# Side-chain replacements in a minibinder against a bacterial inner membrane protein

The target was a bacterial inner membrane protein, possibly a single domain of it.

Target sequence: MFKIAIGGQLNKNEIQDCLIKYGAGKITSDIFTDMDAAMKVKNGSFDYYVGACQSGAGGALAMAYALIGRDKCATIANALAQPSEANISQLIDQGKKAFGFTNDRVENSVKALCTVLLAEK

Starting binder sequence: SVEEEQEMILRIMKKAVRAAKEESGDPKAFVRRFVENMVNDDMPGSPVGSEEFKERLTRELEKLL

A model of the two together, with the target as the first chain:
């Protein structure tokens, strides 16, 4: 069971709906402000932070950079690139905890993230 | 628009700097790394991620220190 804190700036309800749709009953989520979501992951109450923004995904992750640390953050999709399950798997193996994507990539990003998380043993 | 996106990004980064600057022993270095990470790592190929915008972010965020 994975607990995902939804922060970022945009599309929070859509992100949650997609986490339910692709989570196979093994992923739970709550919506927070970006600051609260980052704190929930920093203190260990939630496993991962996800968030969306309109541009470059940087706005989705700014608070996670500041509170969790840049070394634990990664952009998994932006306006020029779709998400990759292989890349996400590698990022999780590297200890990444916060994932950002642009708001036009929400469903694909969440689907790819869920696929990787559900493959964890 | 590009300008509207840049204003939104600046607003978000100001909030993050205010939340985190008290934990930094070197707030100017924190701001500089924060801008570099945001623009270079998360905005490659984005029309909002110009060198001019990096300089603007640095100036505006340093005003909070």
């Amino acid at each position: 069971m994975f607990k995902i804190a939804i922060g970022g700036q945009l599309n929070k309800n859509e992100i949650q709906d997609c986490l339910i749709k692709y989570g196979a009953g093994k992923i739970t989520s709550d919506i927070f402000t970006d600051m609260d979501a980052a704190m929930k992951v920093k203190n260990g109450s939630f496993d991962y932070y996800v968030g969306a923004c309109q541009s470059g995904a940087g706005g989705a992750l700014a608070m996670a950079y500041a509170l969790i640390g840049r070394d634990k953050c990664a952009t998994i999709a932006n306006a020029l690139a779709q998400p990759s399950e292989a890349n996400i798997s590698q990022l999780i193996d590297q200890g990444k905890k916060a994932f950002g994507f642009t708001n036009d990539r929400v469903e694909n990003s969440v689907k790819a993230l869920c696929t990787v998380l559900l493959a964890e043993k | 628009s590009v300008e509207e996106e840049q204003e939104m990004i600046l607003r978000i980064m100001k909030k993050a700097v205010r939340a985190a600057k008290e934990e930094s022993g070197d707030p100017k270095a924190f701001v500089r790394r924060f801008v570099e990470n945001m623009v270079n790592d998360d905005m490659p190929g984005s029309p909002v991620g110009s060198e001019e915008f990096k300089e603007r972010l640095t100036r505006e965020l340093e005003k909070l220190l």

Every structure and binding outcome here is a prediction from a modeled interface, not a measurement.

## Binder helices 1 and 2

The first variant made three replacements in binder helix 2, Asn37 to Tyr, Asp41 to Tyr and Asp42 to Lys, and it ranked worse than the starting design. It removed two negative charges and added a positive charge and two aromatic rings. Neither design could be placed on the target with confidence, so no contacts explained the difference. The starting design remained the current lead.

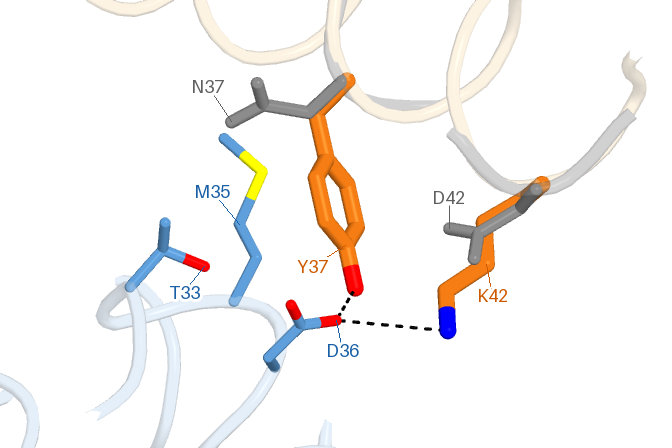
Binder Asn37 to Tyr and Asp42 to Lys near target Thr33, Met35 and Asp36, with the old binder overlaid on the new pose, old side chains in gray, new ones in orange and target residues in blue. In every panel, a dashed line is a polar contact in that particular model; the text goes by what most predictions agree on, which may be fewer bonds.

Ala16 to Met, in binder helix 1, was predicted to weaken binding. A methyl group gave way to a long, flexible hydrophobic side chain. The binding mode stayed uncertain, leaving it unclear whether the extra bulk was in the way.

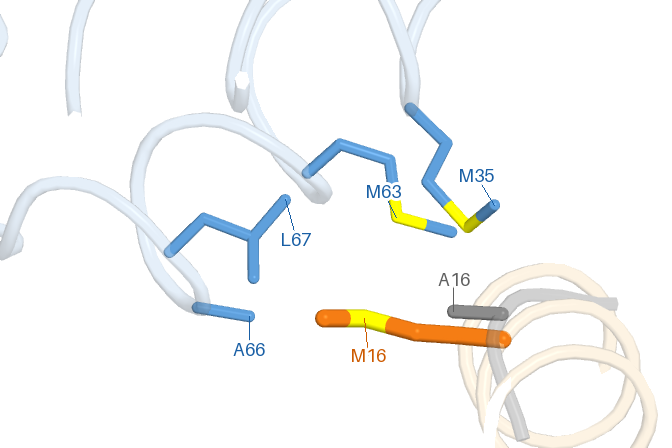
Binder Ala16 to Met with target Met35, Met63, Ala66 and Leu67, the old binder overlaid on the new pose.

One position earlier in the binder, Lys15 to His came out behind in the prediction. Histidine is shorter than lysine and mostly uncharged at neutral pH, but without a reliable complex neither difference could be tied to a target residue.

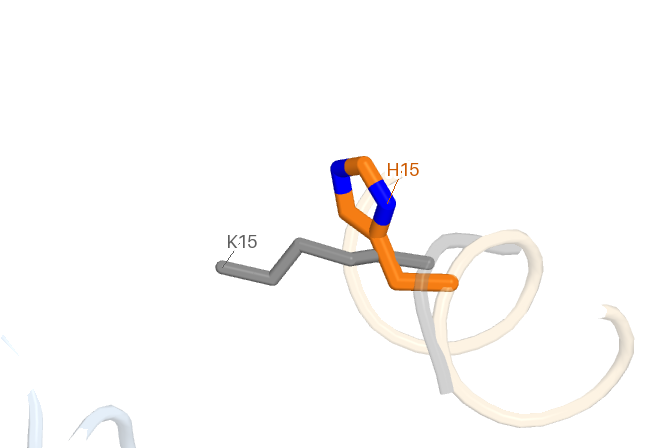
Binder Lys15 to His, the old binder overlaid on the new pose, with no target residue near enough to draw.

When Ala16 to Leu in binder helix 1 was combined with Phe30 to Tyr and Asp42 to Glu in helix 2, predicted affinity fell. All three side chains grew while the net charge stayed the same. The binder still had no settled position, and the loss could not be assigned to any one replacement.

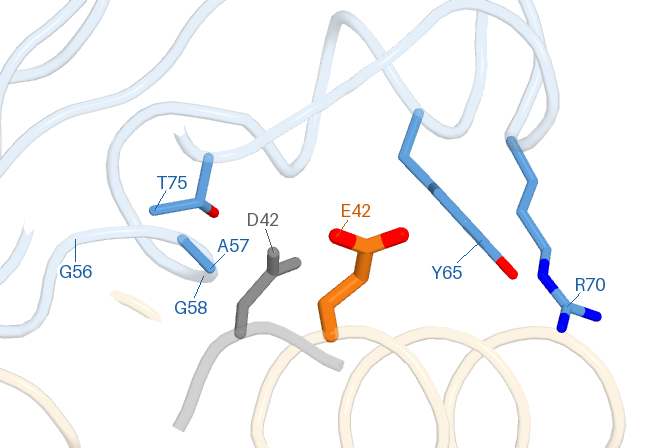
Binder Asp42 to Glu with target Gly56, Ala57, Gly58, Tyr65, Arg70 and Thr75.

Glu5 to His, near the start of binder helix 1, left the prediction about level. Removing this negative charge did nothing to resolve how the binder sat, and the replacement was not kept.

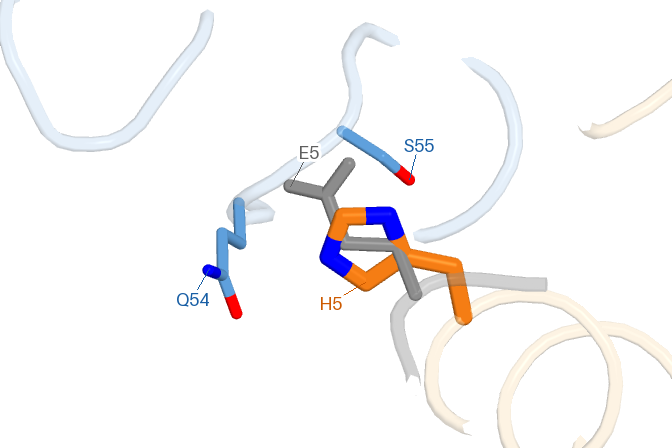
Binder Glu5 to His beside target Gln54 and Ser55.

## Binder position 34 and the surrounding surface

A variant carrying Ile12 to Asn in binder helix 1, with Phe34 to Val and Asp41 to Ile in helix 2, ranked worse than the current lead. It made a hydrophobic position polar in one helix and put two beta-branched residues into the other. Its placement was too doubtful to show which of these mattered.

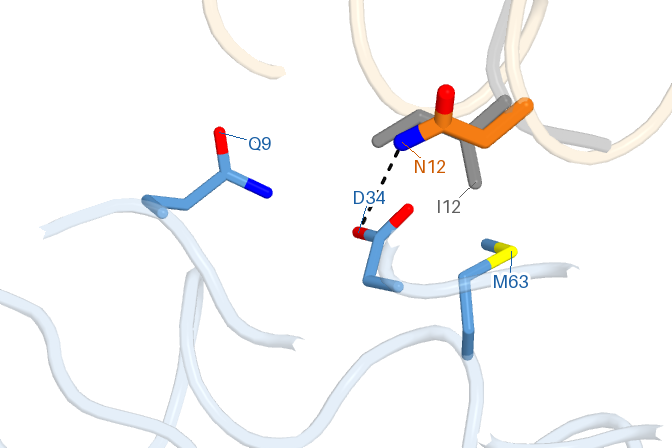
Binder Ile12 to Asn with target Gln9, Asp34 and Met63, the old binder overlaid on the new pose.

On its own, Asp41 to Thr in binder helix 2 was expected to hurt binding. It exchanged a carboxylate for a neutral, branched alcohol. The acid may have been useful there, although no trustworthy contacts were available to support that inference.

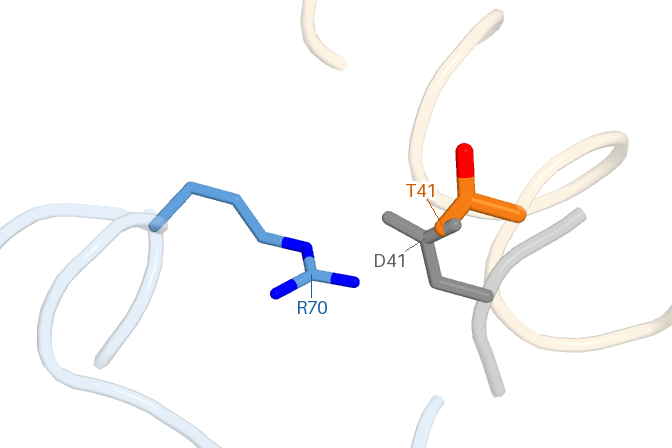
Binder Asp41 to Thr beside target Arg70.

Ala19 to Met in binder helix 1, together with Phe34 to Val and Met38 to Val in helix 2, came out behind in the prediction. All three positions stayed hydrophobic, with bulk added to one helix and taken from the other. Valine is a relatively poor helix former, which might have contributed, but the unresolved interface offered no explanation.

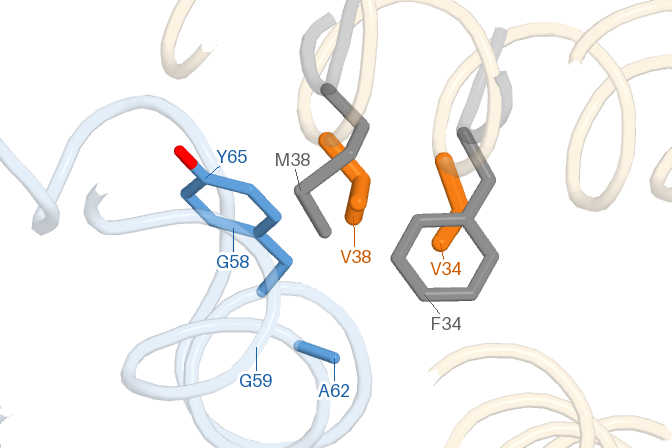
Binder Met38 to Val and Phe34 to Val with target Gly58, Gly59, Ala62 and Tyr65.

Phe34 to Asp, in binder helix 2, was predicted to strengthen binding. For the first time the binder took a well-defined position, with its new aspartate against target Tyr65 and Arg70. A polar, acidic group plausibly suited that tyrosine and positively charged arginine better than a bare phenyl ring had, though the modeled contact was packing, with no salt bridge.

Further along the helix, binder Asp42 lay against target Gly56 and Ala57 and hydrogen bonded to target Thr75 and the backbone of Gly58. This variant became the current lead.

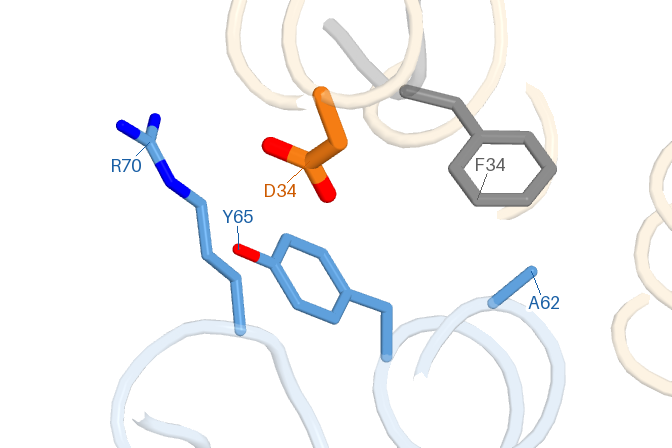
Binder Phe34 to Asp with target Ala62, Tyr65 and Arg70.

With binder Ala16 to Tyr in helix 1, Asn37 to Gln in helix 2 and Pro44 to Leu in the following loop, predicted affinity fell sharply. In the current lead, binder Ala16 had nestled against target Ala62 and Met63, Asn37 had rested on target Arg70, and Pro44 had only grazed target Leu80. The variant no longer docked reliably. A tyrosine ring may have been too large for the space alanine occupied, but its effect was not isolated.

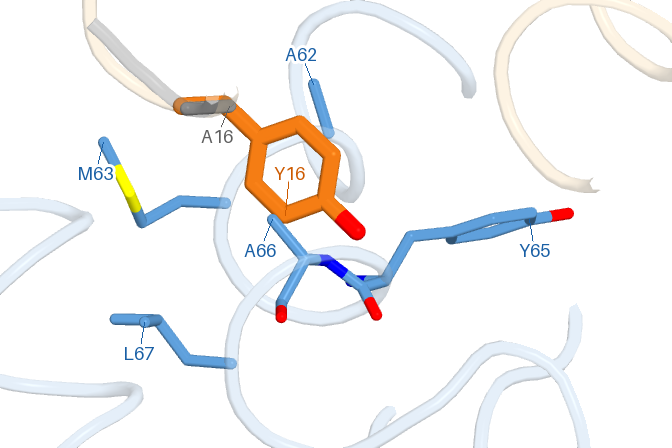
Binder Ala16 to Tyr with target Ala62, Met63, Tyr65, Ala66 and Leu67, the variant overlaid on the earlier design's pose.

Binder Asp34 to Leu, in helix 2, ranked worse. The aspartate had sat against target Tyr65 and Arg70, whereas with leucine the whole arrangement became uncertain again. Leucine branches much as aspartate does but is nonpolar. Taken with the original phenylalanine, this suggested that hydrophobic bulk alone was not enough here and that the position benefited from a polar group.

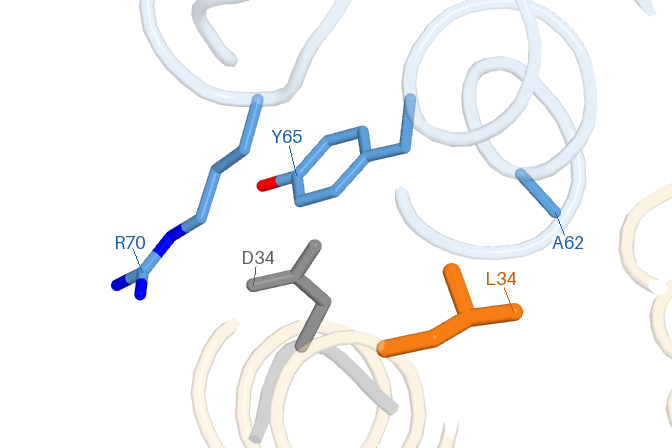
Binder Asp34 to Leu with target Ala62, Tyr65 and Arg70, the variant overlaid on the earlier design's pose.

Three replacements in binder helix 2, Arg33 to Glu, Asp34 to Tyr and Asp41 to Gln, together came out far behind in the prediction. Beforehand, binder Arg33 had been close to the like charge of target Arg70, binder Asp34 had touched target Tyr65 and Arg70, and Asp41 had lacked a consistent partner. Reversing the charge at position 33 could in principle have relieved a repulsion, yet the variant gave no dependable complex. The old contacts did not reveal which replacement was responsible.

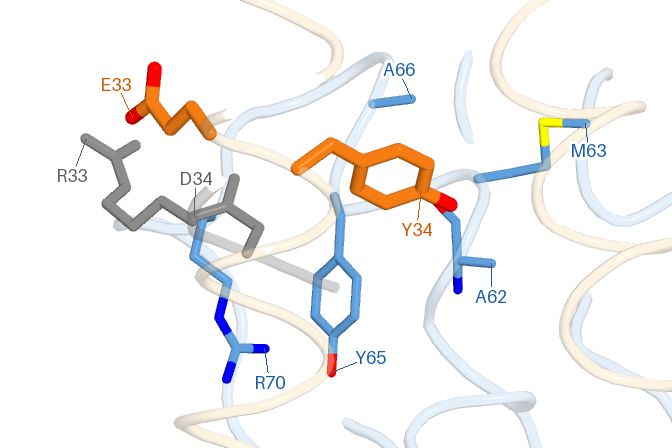
Binder Asp34 to Tyr and Arg33 to Glu with target Ala62, Met63, Tyr65, Ala66 and Arg70.

Another three in the same helix, Asp34 to Tyr, Asn37 to Asp and Asp42 to Ser, together came out far ahead in the prediction. Binder Tyr34 left the aspartate's contact with target Arg70 behind, lay across target Ala62, Tyr65 and Ala66, and hydrogen bonded to the backbone of Ala62. Small alanines leave a helix surface accessible, which probably suited a ring tipped with a hydroxyl. Binder Asp37 kept the asparagine's contact with target Arg70, now with a complementary charge, and also reached target Tyr65. Ser42 held none of the contacts that Asp42 had made.

The binder also shifted on the target. Its Met8, Ile12 and Lys15 came against target Gln9, Ala62 and Met35, respectively. Binder Glu5 lost a hydrogen bond to the backbone of target Ser55, while Met13 and Glu23 gave up their packing with target Ala62 and Met39. Since Tyr34 had also been in the preceding variant, the gain could be credited only to the combination. All three replacements passed into the current lead.

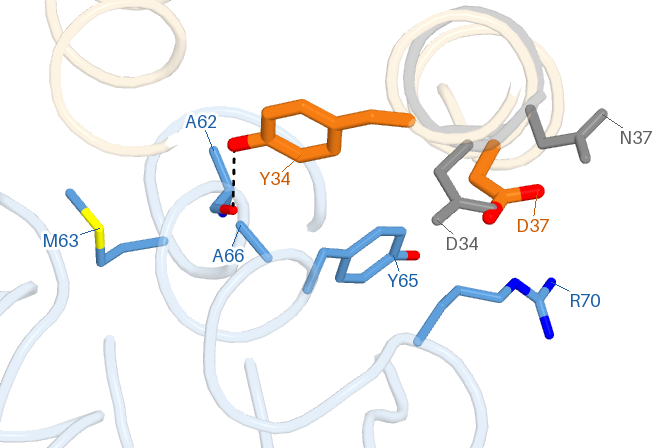
Binder Asp34 to Tyr and Asn37 to Asp with target Ala62, Met63, Tyr65, Ala66 and Arg70.

## The end of binder helix 2 and the adjoining face of helix 1

Asp41 to Thr, repeated in helix 2 of this new lead, was predicted to weaken binding greatly. Binder Asp41 had by now formed a salt bridge with target Arg70, and it both touched and hydrogen bonded to target Tyr65. With threonine, the binder could not be confidently positioned. A neutral side chain cannot form that salt bridge, which likely accounted for part of the loss.

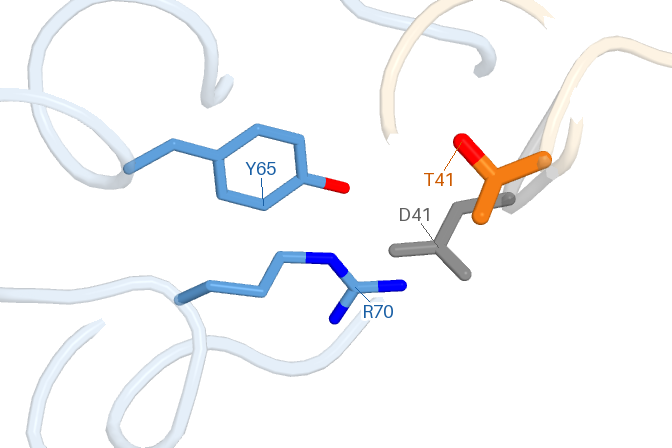
Binder Asp41 to Thr with target Tyr65 and Arg70.

In binder helix 1, Met13 to Arg ranked far worse. The methionine had only brushed target Ala62, yet the variant lost its defined binding mode. So light a contact did not explain so large a drop. Possibly the charge was poorly tolerated beside a nonpolar surface, or the methionine had helped hold the binder's own helices together.

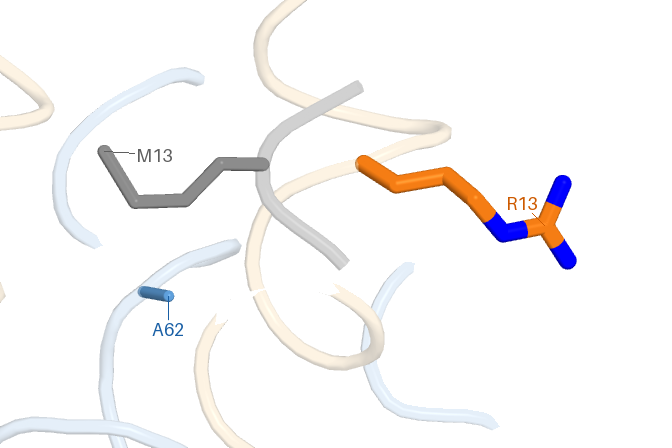
Binder Met13 to Arg beside target Ala62, the variant overlaid on the earlier design's pose.

With Ser42 to Asn, at the end of binder helix 2, predicted affinity rose sharply. Serine had made no lasting contact, whereas asparagine settled against Ala57 and Gly58 in a glycine-rich target loop. Such loops expose much of their backbone, and the longer amide side chain seemed to reach a surface that serine could not.

Elsewhere, binder Ile9 gained contact with target Gly58, Ala19 met target Met35, and Met43 moved from target Asn78 to Ala57. Binder Met8 and Lys15 let go of target Gln9 and Met35, respectively. The improvement traced to this single replacement, perhaps partly through those adjustments, and Asn42 joined the current lead.

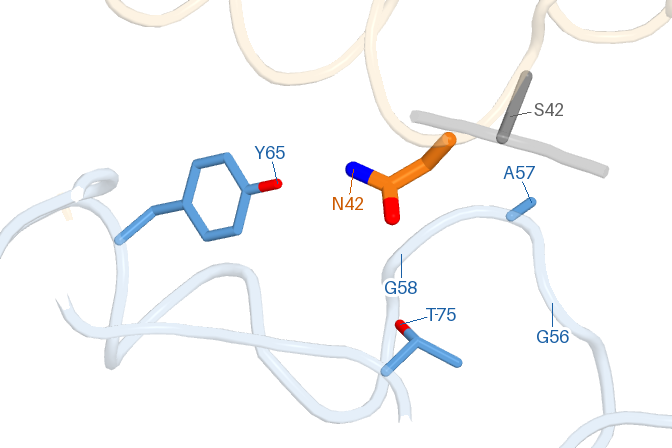
Binder Ser42 to Asn with target Gly56, Ala57, Gly58, Tyr65 and Thr75.

At the neighboring binder position, Asp41 to Glu was expected to hurt binding severely. Glutamate preserved the hydrogen bond to target Tyr65 and the salt bridge with target Arg70, but its packing moved from Tyr65 to Arg70. Binder Tyr34 also stopped packing against target Ala62. These changes looked modest for the size of the loss, but they suggested that one extra methylene disturbed the seating of helix 2. The position apparently depended on length as well as charge, and Asp41 stayed.

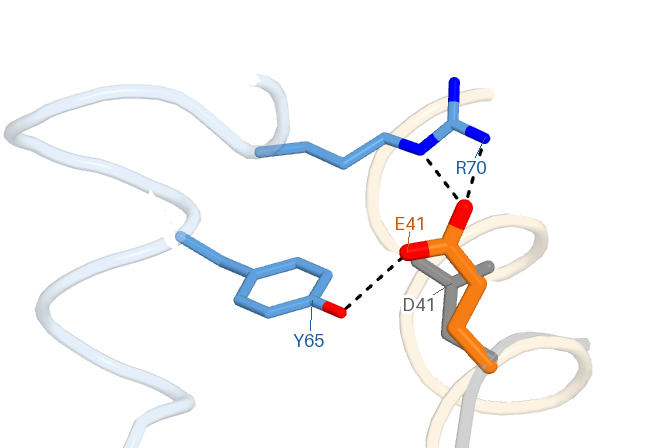
Binder Asp41 to Glu with target Tyr65 and Arg70.

Ile9 to Trp, in binder helix 1, came out behind in the prediction. Isoleucine had covered target Ala57 and Gly58, while the larger indole lay over Gly58 and Gly59. Binder Ala19 and Ala20 picked up contacts with target Met63 and Ala66, respectively. In exchange, binder Glu5 lost its hydrogen bond to target Ser55, Tyr34 its packing with target Ala62, and Met38 its packing with target Gly58. The ring may have nudged the binder into a fit whose new contacts did not repay the lost ones.

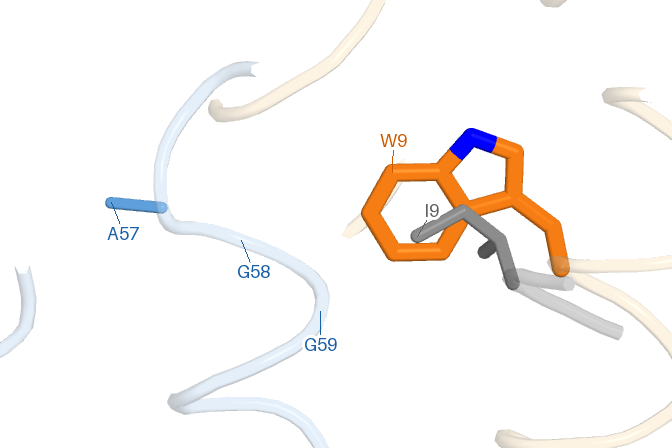
Binder Ile9 to Trp with target Ala57, Gly58 and Gly59.

Met8 to Arg and Ala16 to Arg in binder helix 1, combined with Met38 to Gln in helix 2, ranked far worse than the current lead. Binder Met8 had only skimmed target Gly59, but Ala16 had rested against target Met63, and Met38 had spanned target Gly58, Ala62 and Tyr65. No convincing placement remained afterward. Charged and polar groups probably suited this largely nonpolar patch poorly, although the three effects could not be separated.

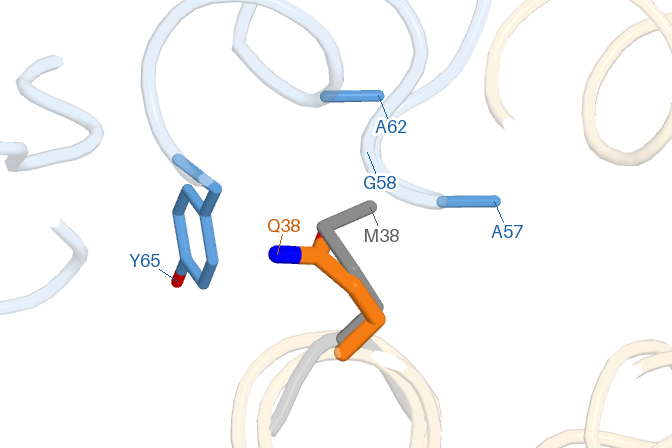
Binder Met38 to Gln with target Ala57, Gly58, Ala62 and Tyr65, the variant overlaid on the earlier design's pose.

## The whole interface

The best design overall was the variant that introduced Asn42. It differed from the start by Phe34 to Tyr, Asn37 to Asp and Asp42 to Asn, all in binder helix 2. It ranked far better than the starting design, and its interface was predicted with confidence.

Final binder sequence: SVEEEQEMILRIMKKAVRAAKEESGDPKAFVRRYVEDMVNDNMPGSPVGSEEFKERLTRELEKLL

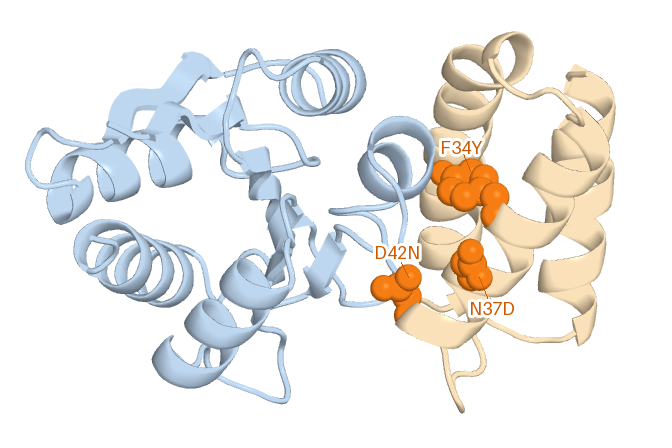
The whole final complex, with the target in pale blue, the binder in pale orange and the side chains that differ from the start as orange spheres.

Around target Tyr65 and Arg70, the predictions favored short acidic side chains. Binder Asp37 and Asp41 both lay against that tyrosine and formed salt bridges with the arginine. The evidence was clearest for Asp41, where either Thr or Glu alone caused a large predicted loss, while Asp37 arrived only as part of a combination.

Against the target helix bearing Ala62, Tyr65 and Ala66, they favored a polar group at binder position 34. Asp ranked above Phe and Leu, and Tyr offered both ring packing and a backbone hydrogen bond, though it came out ahead in only one of its two combinations. At the target loop holding Ala57 and Gly58, the reach of Asn at binder position 42 was strongly preferred to Ser.

Nonpolar binder residues filled in around these sites: Ile9, Ile12, Ala16, Ala19, Phe30, Met38 and Met43. Binder Glu5 hydrogen bonded to target Ser55, and binder Lys15 and Glu23 formed salt bridges with target Asp34 and Lys42, respectively, although none of these polar contacts was tested in the final design.

The predictions argued against Trp at binder position 9, Arg at 13 and any of the tested substitutes for Asp41. They also disfavored larger residues at 16 and replacing Met38, mostly on the weaker evidence of combined replacements. Overall, they favored a closely fitting nonpolar face without added bulk or positive charge, an amide against the target's glycine-rich loop, and aspartates placed to meet target Tyr65 and Arg70.